# Designing a minibinder against a bacterial BFN domain

The surface covered by the binder on this bacterial BFN domain-containing protein comprised an exposed strand, the loop following it, two helices and a stretch near the C-terminus. The binder, an 87-residue miniprotein, met it with a β-sheet and a helix. All structures and binding effects described here were computed, and none has been tested by experiment.

Target sequence: MNKTVIEVHVRAVLPTTGGCAVFIGNSDKVFIVYVDQTVGSAITMFMREMSKERPLTHDLMAHLMTAVGAHVERVIINDLKNATYYARMIIAAENELQQKKIIELDARPSDCIAMATQQKAPIYVSQEVWDEVEDMSDVLRKMEEEGLKPEIDPESEATEEE

Starting binder: QNYDDYDDRKLTKKEAIDLIENNELDFEFEGMLGDDRIITVYKIGNYYLVRISRKDDDDVDDSVFFILPDDSDPVSLLQKLFTELLR

## 1. M32L and F82I

Together, M32L and F82I strengthened the modelled interaction. In the binder's first strand, Leu32 preserved methionine's backbone hydrogen bonding with target Val13 and its packing against Thr44, Met47 and Arg48. In the binder's third helix, Phe82 had reached target Leu14, Phe23, Val139 and Met143, whereas the smaller Ile82 retained only Met143. Binder Leu33 picked up target Leu14, so the hydrophobic side chains may have settled into a better fit. Neither change could be credited alone, and the pair became the current lead.

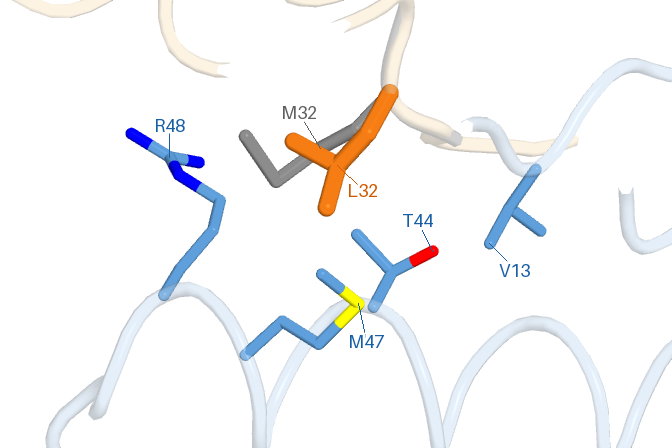
M32L beside target Val13, Thr44, Met47 and Arg48, with the old side chain gray, the new one orange and target residues blue. Dashes in these pictures mark polar contacts in a single prediction; a bond that most other predictions lack is treated as absent in the text.

## 2. L77Y

L77Y made the modelled interaction much weaker. Leu77, in the binder's third helix, had rested against target Pro15 and Thr16; with tyrosine, no reliable binding arrangement emerged. The larger ring probably could not fit against this loop.

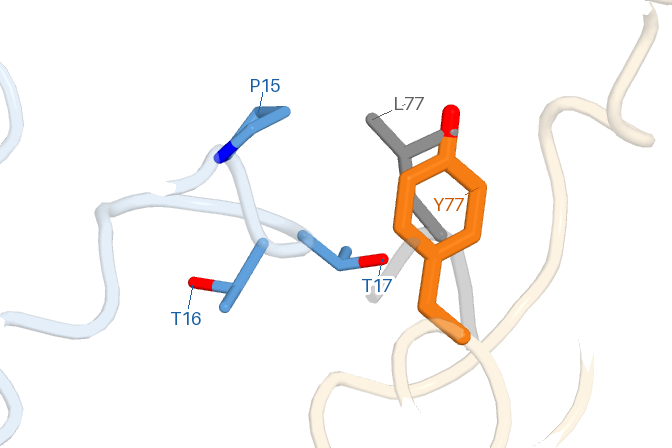
L77Y with target Pro15, Thr16 and Thr17.

## 3. L85I

With L85I, the modelled interaction grew stronger. Near the end of the binder's third helix, isoleucine kept leucine's contact with target Met143 and added Glu146, which binder Leu86 now also reached. Moving the side-chain branch closer to the backbone may have seated the helix end more snugly. This design became the current lead.

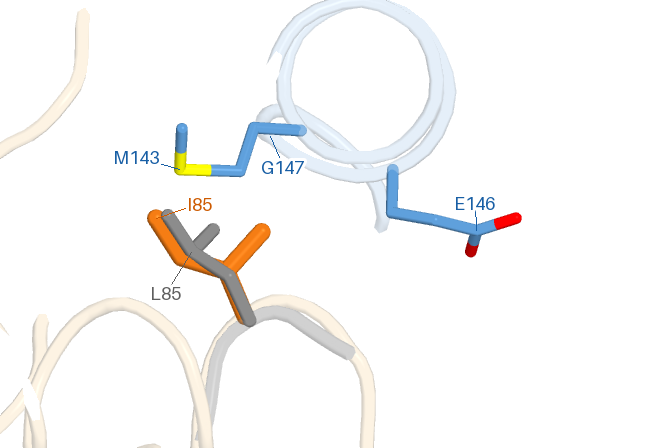
L85I with target Met143, Glu146 and Gly147.

## 4. L32M and L86A

Combining L32M with L86A weakened the modelled interaction. The restored Met32 had the same partners as leucine. At the binder's helix end, however, Leu86 had covered target Lys142, Met143 and Glu146, and alanine reached only Lys142. Lost hydrophobic coverage was a plausible cause, although the changes were not separated. Neither was kept.

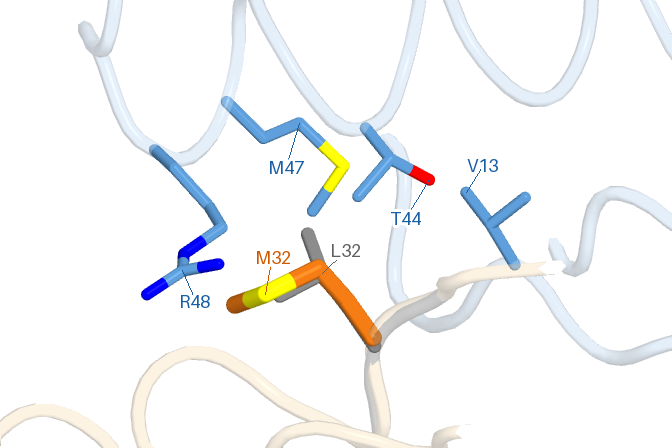
L32M with target Val13, Thr44, Met47 and Arg48.

## 5. V75Y

V75Y left the modelled interaction essentially unchanged. Both valine and tyrosine at this position in the binder's third helix lay against target Tyr34. The site apparently had room for a ring without rewarding it, and Val75 stayed.

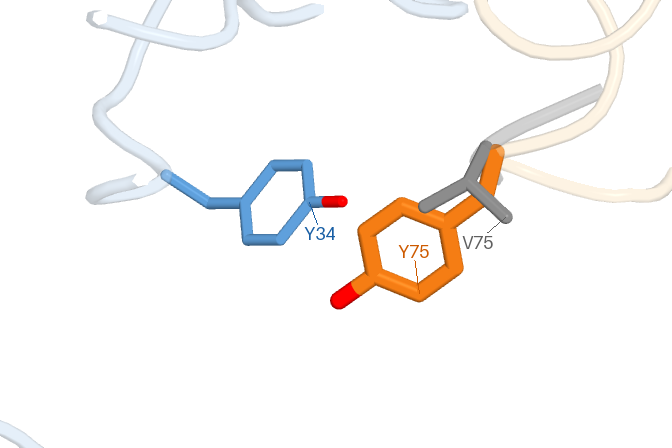
V75Y with target Tyr34.

## 6. L33A and L78I

The pair L33A and L78I sharply weakened the modelled interaction. Leu33, in the binder's first strand, had contacted target Met143 and Glu144, while alanine merely grazed Leu14. Helical binder Leu78 had lain against target Leu14 and Thr16, while isoleucine only brushed Pro15. The binder also shifted and lost contacts with target Lys149 and Glu151. Shortening one hydrophobic side chain and reshaping another probably loosened the fit, and both changes were discarded.

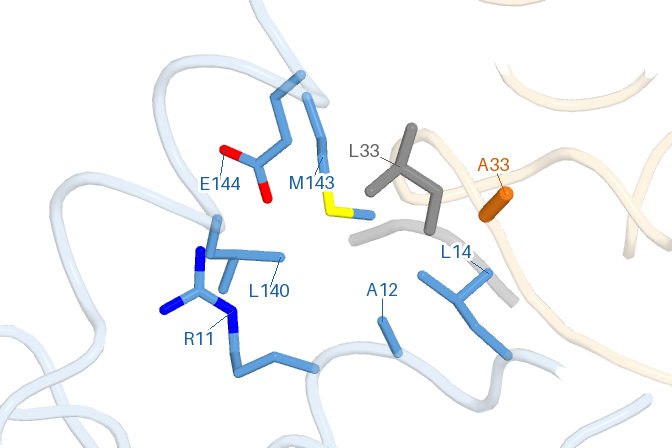
L33A with nearby target residues, including Leu14, Met143 and Glu144.

## 7. K10R

After K10R, the modelled interaction was about as strong as before. In this binder loop, arginine retained lysine's hydrogen bond to the backbone of target Lys149 and its contact with Glu151, and added a bond to the Glu146 backbone. The extra bond brought no clear benefit, perhaps because water competes well at exposed sites. Lys10 remained.

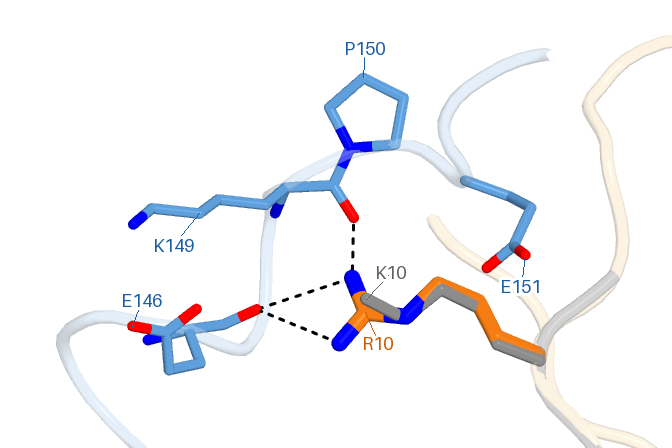
K10R with target Glu146, Lys149, Pro150 and Glu151.

## 8. F29R and I39N

A far weaker modelled interaction followed F29R and I39N. Phe29, in the binder's first strand, had occupied a patch formed by target Val13, Pro15, Cys20, Gln37, Gly40 and Ser41. Ile39, in its second strand, had touched target Leu14 and Pro15. Neither replacement held a lasting contact. Placing a charge and an amide against this largely nonpolar surface was probably costly, though their shares were unknown. The current lead stood.

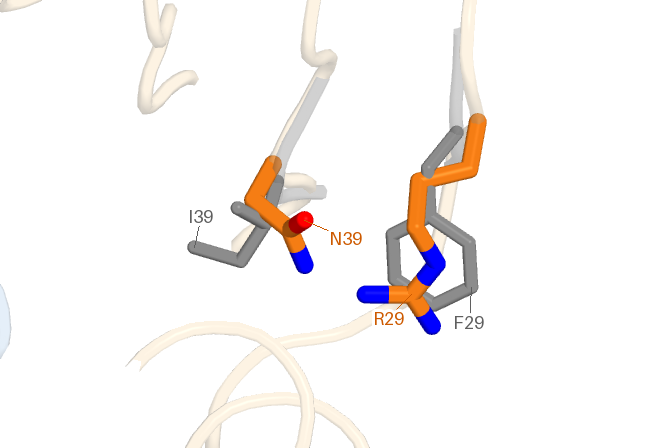
F29R and I39N, with the previous binder superimposed on the new pose.

## 9. L77R

L77R greatly weakened the modelled interaction. Arginine lost the binder leucine's contacts with target Pro15 and Thr16 and found no stable partner. Together with the tyrosine result, this suggested that the loop preferred a compact, nonpolar neighbor, and Leu77 was retained.

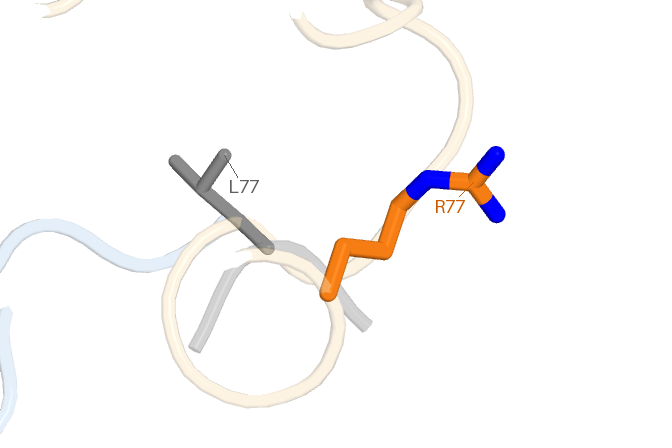
L77R, with the previous binder superimposed on the new pose.

## 10. F29Q and K55I

F29Q and K55I produced a stronger modelled interaction. Binder Gln29 covered less surface than phenylalanine, but stayed against target Pro15 and Cys20 and hydrogen-bonded to Ser41. A neutral amide may suit this patch's polar rim. Binder loop position 55 had no persistent target contact as either residue.

The binder also shifted: its Asp36 formed a salt bridge with target Lys149, and its Arg37 gained hydrogen bonds to the backbone of target Met143 and Gly147, while its Lys10 let go of target Lys149 and Glu151. The gain could not be assigned to either change, and both entered the current lead.

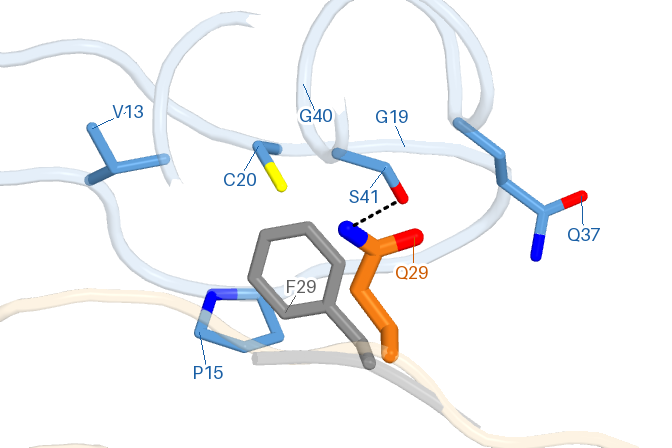
F29Q with nearby target residues, including Pro15, Cys20, Gln37 and Ser41.

## 11. D73Y

The modelled interaction became much weaker with D73Y. Asp73, in the loop before the binder's third helix, had only skimmed target Thr17, yet the tyrosine variant had no dependable pose. So light a contact did not explain the loss; aspartate may have helped shape the start of the helix. It was left in place.

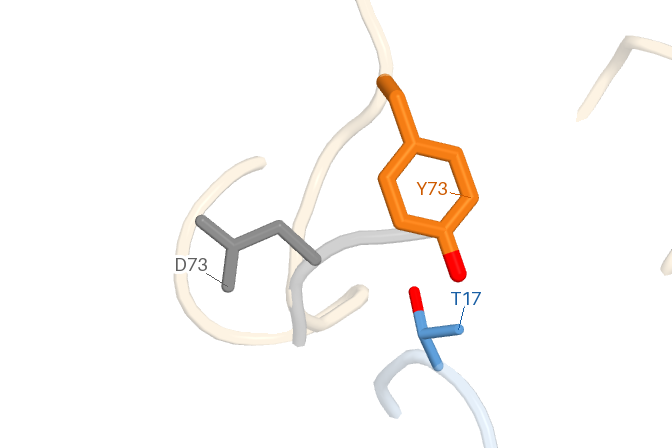
D73Y near target Thr17, with the variant superimposed on the earlier pose.

## 12. K10R and E84Q

Pairing K10R with E84Q weakened the modelled interaction substantially. Binder Lys10 and helical Glu84 had each grazed target Leu148. Arg10 reached target Lys149 and Glu151, whereas Gln84 had no consistent partner. The binder moved, losing the links from its Gln29 to target Ser41 and from its Asp36 to target Lys149. K10R had been neutral earlier, but in a different pose, so E84Q could not safely be blamed alone. Both were dropped.

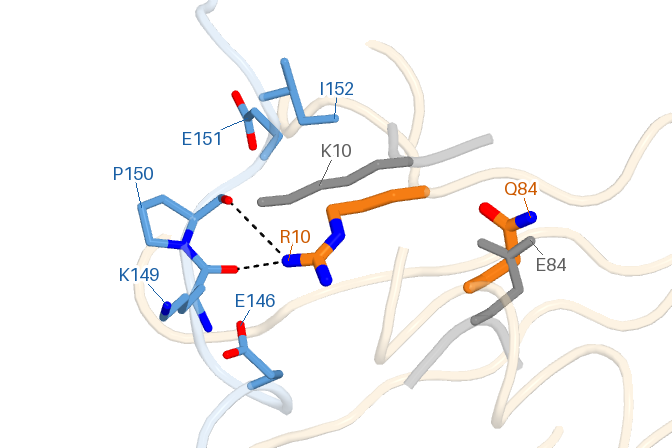
K10R and E84Q, with target Glu146, Lys149 and Glu151 among the residues drawn and the previous binder superimposed on the new pose.

## 13. V64P and P69D

V64P with P69D gave a much weaker modelled interaction. In the binder's fourth strand, Val64 had nestled against target Leu148 and Pro150, contacts that proline lost. Position 69 had no regular target partner before or after. Proline lacks a backbone NH and may have distorted the sheet, although P69D could also have contributed. Neither was carried forward.

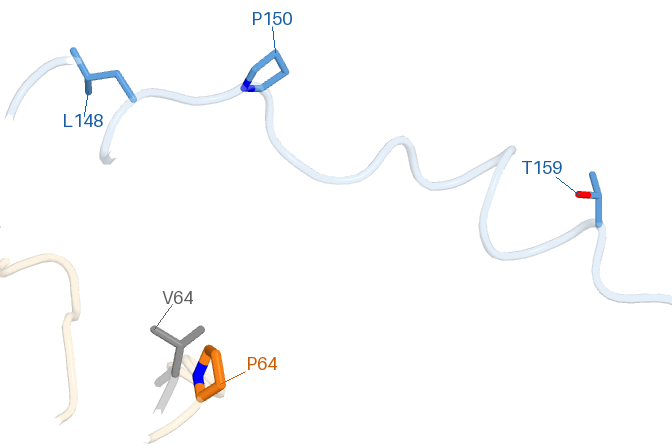
V64P with target Leu148, Pro150 and Thr159.

## 14. K14E and P74K

K14E and P74K markedly weakened the modelled interaction. Position 14, in the binder's second helix, stayed clear of the target. Pro74, early in its third helix, had made a backbone hydrogen bond to target Thr16 and fitted against Thr16, Thr17 and Tyr34. Lysine kept none of this. Losing the compact, rigid ring seemed the likelier cause, but was not tested alone. The current lead was unchanged.

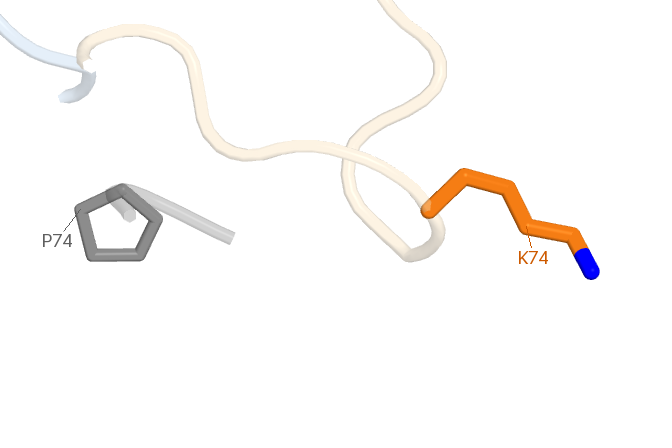
P74K, with the previous binder superimposed on the new pose.

## 15. L86F

With L86F, the modelled interaction weakened considerably. Phenylalanine kept the binder leucine's contacts with target Lys142 and Met143 and added Glu146. Elsewhere, however, binder Gln29, Asp36 and Arg37 lost their respective bonds to target Ser41, Lys149 and Met143. The bulkier helix end may have disturbed these polar pairings, so that more local contact meant a poorer overall fit. Leu86 stayed.

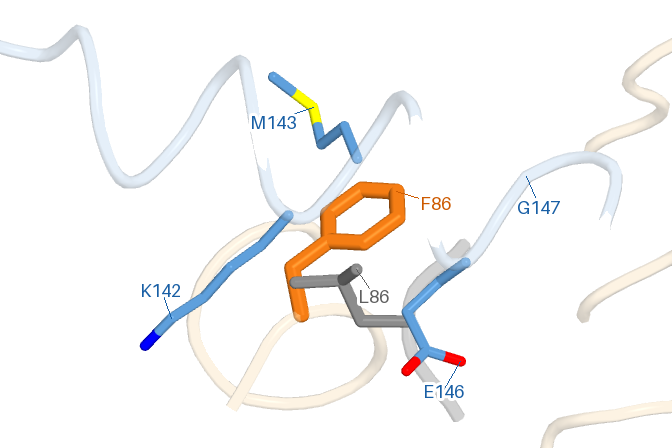
L86F with target Lys142, Met143, Glu146 and Gly147.

## 16. R37H

R37H left the modelled interaction far weaker. From the binder's second strand, Arg37 had hydrogen-bonded to the backbone of target Met143, Glu144, Gly147 and Leu148. Histidine simply touched Leu148, and the salt bridge from binder Asp36 to target Lys149 disappeared. The short ring probably could not match arginine's reach and array of donors at this helix end. The change was not kept.

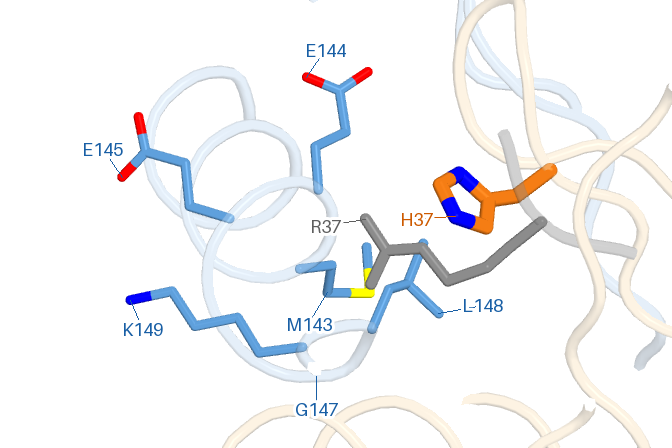
R37H with nearby target residues, including Met143, Glu144, Gly147 and Leu148.

## The resulting binder

Design 10 was the best overall, carrying F29Q, M32L, K55I, F82I and L85I. Its modelled interaction was much stronger than the starting binder's, and its interface was predicted with confidence.

Final binder: QNYDDYDDRKLTKKEAIDLIENNELDFEQEGLLGDDRIITVYKIGNYYLVRISRIDDDDVDDSVFFILPDDSDPVSLLQKLITEILR

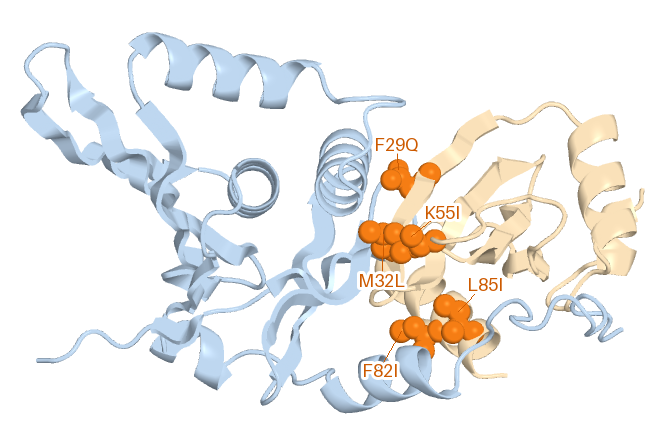
The final complex, with the target pale blue, the binder pale orange and side chains that differ from the start shown as orange spheres.

## What this target wants from a binder

The predictions favored a strand pairing with the target, through the backbone of binder Leu32 and Gly34 to target Val13 and Arg11, with binder Glu30 bridging to target Arg48. Around the target segment from Leu14 to Thr17, they favored compact nonpolar side chains: binder Leu77 most clearly, with Ile39, Pro74 and Leu78 supported only by paired changes. Target Met143 was best covered by the binder's aliphatic Leu33, Ile82, Ile85 and Leu86, and target Leu148 was met by binder Ile52, Val64 and Phe66.

Among polar groups, the models favored binder Arg37 against the target backbone, with binder Asp36 beside target Lys149 and binder Gln29 beside target Ser41. They disfavored tyrosine or arginine at binder position 77, tyrosine at 73, phenylalanine at 86 and histidine at 37. Paired changes also cautioned against trimming binder leucines to alanine or putting proline at position 64.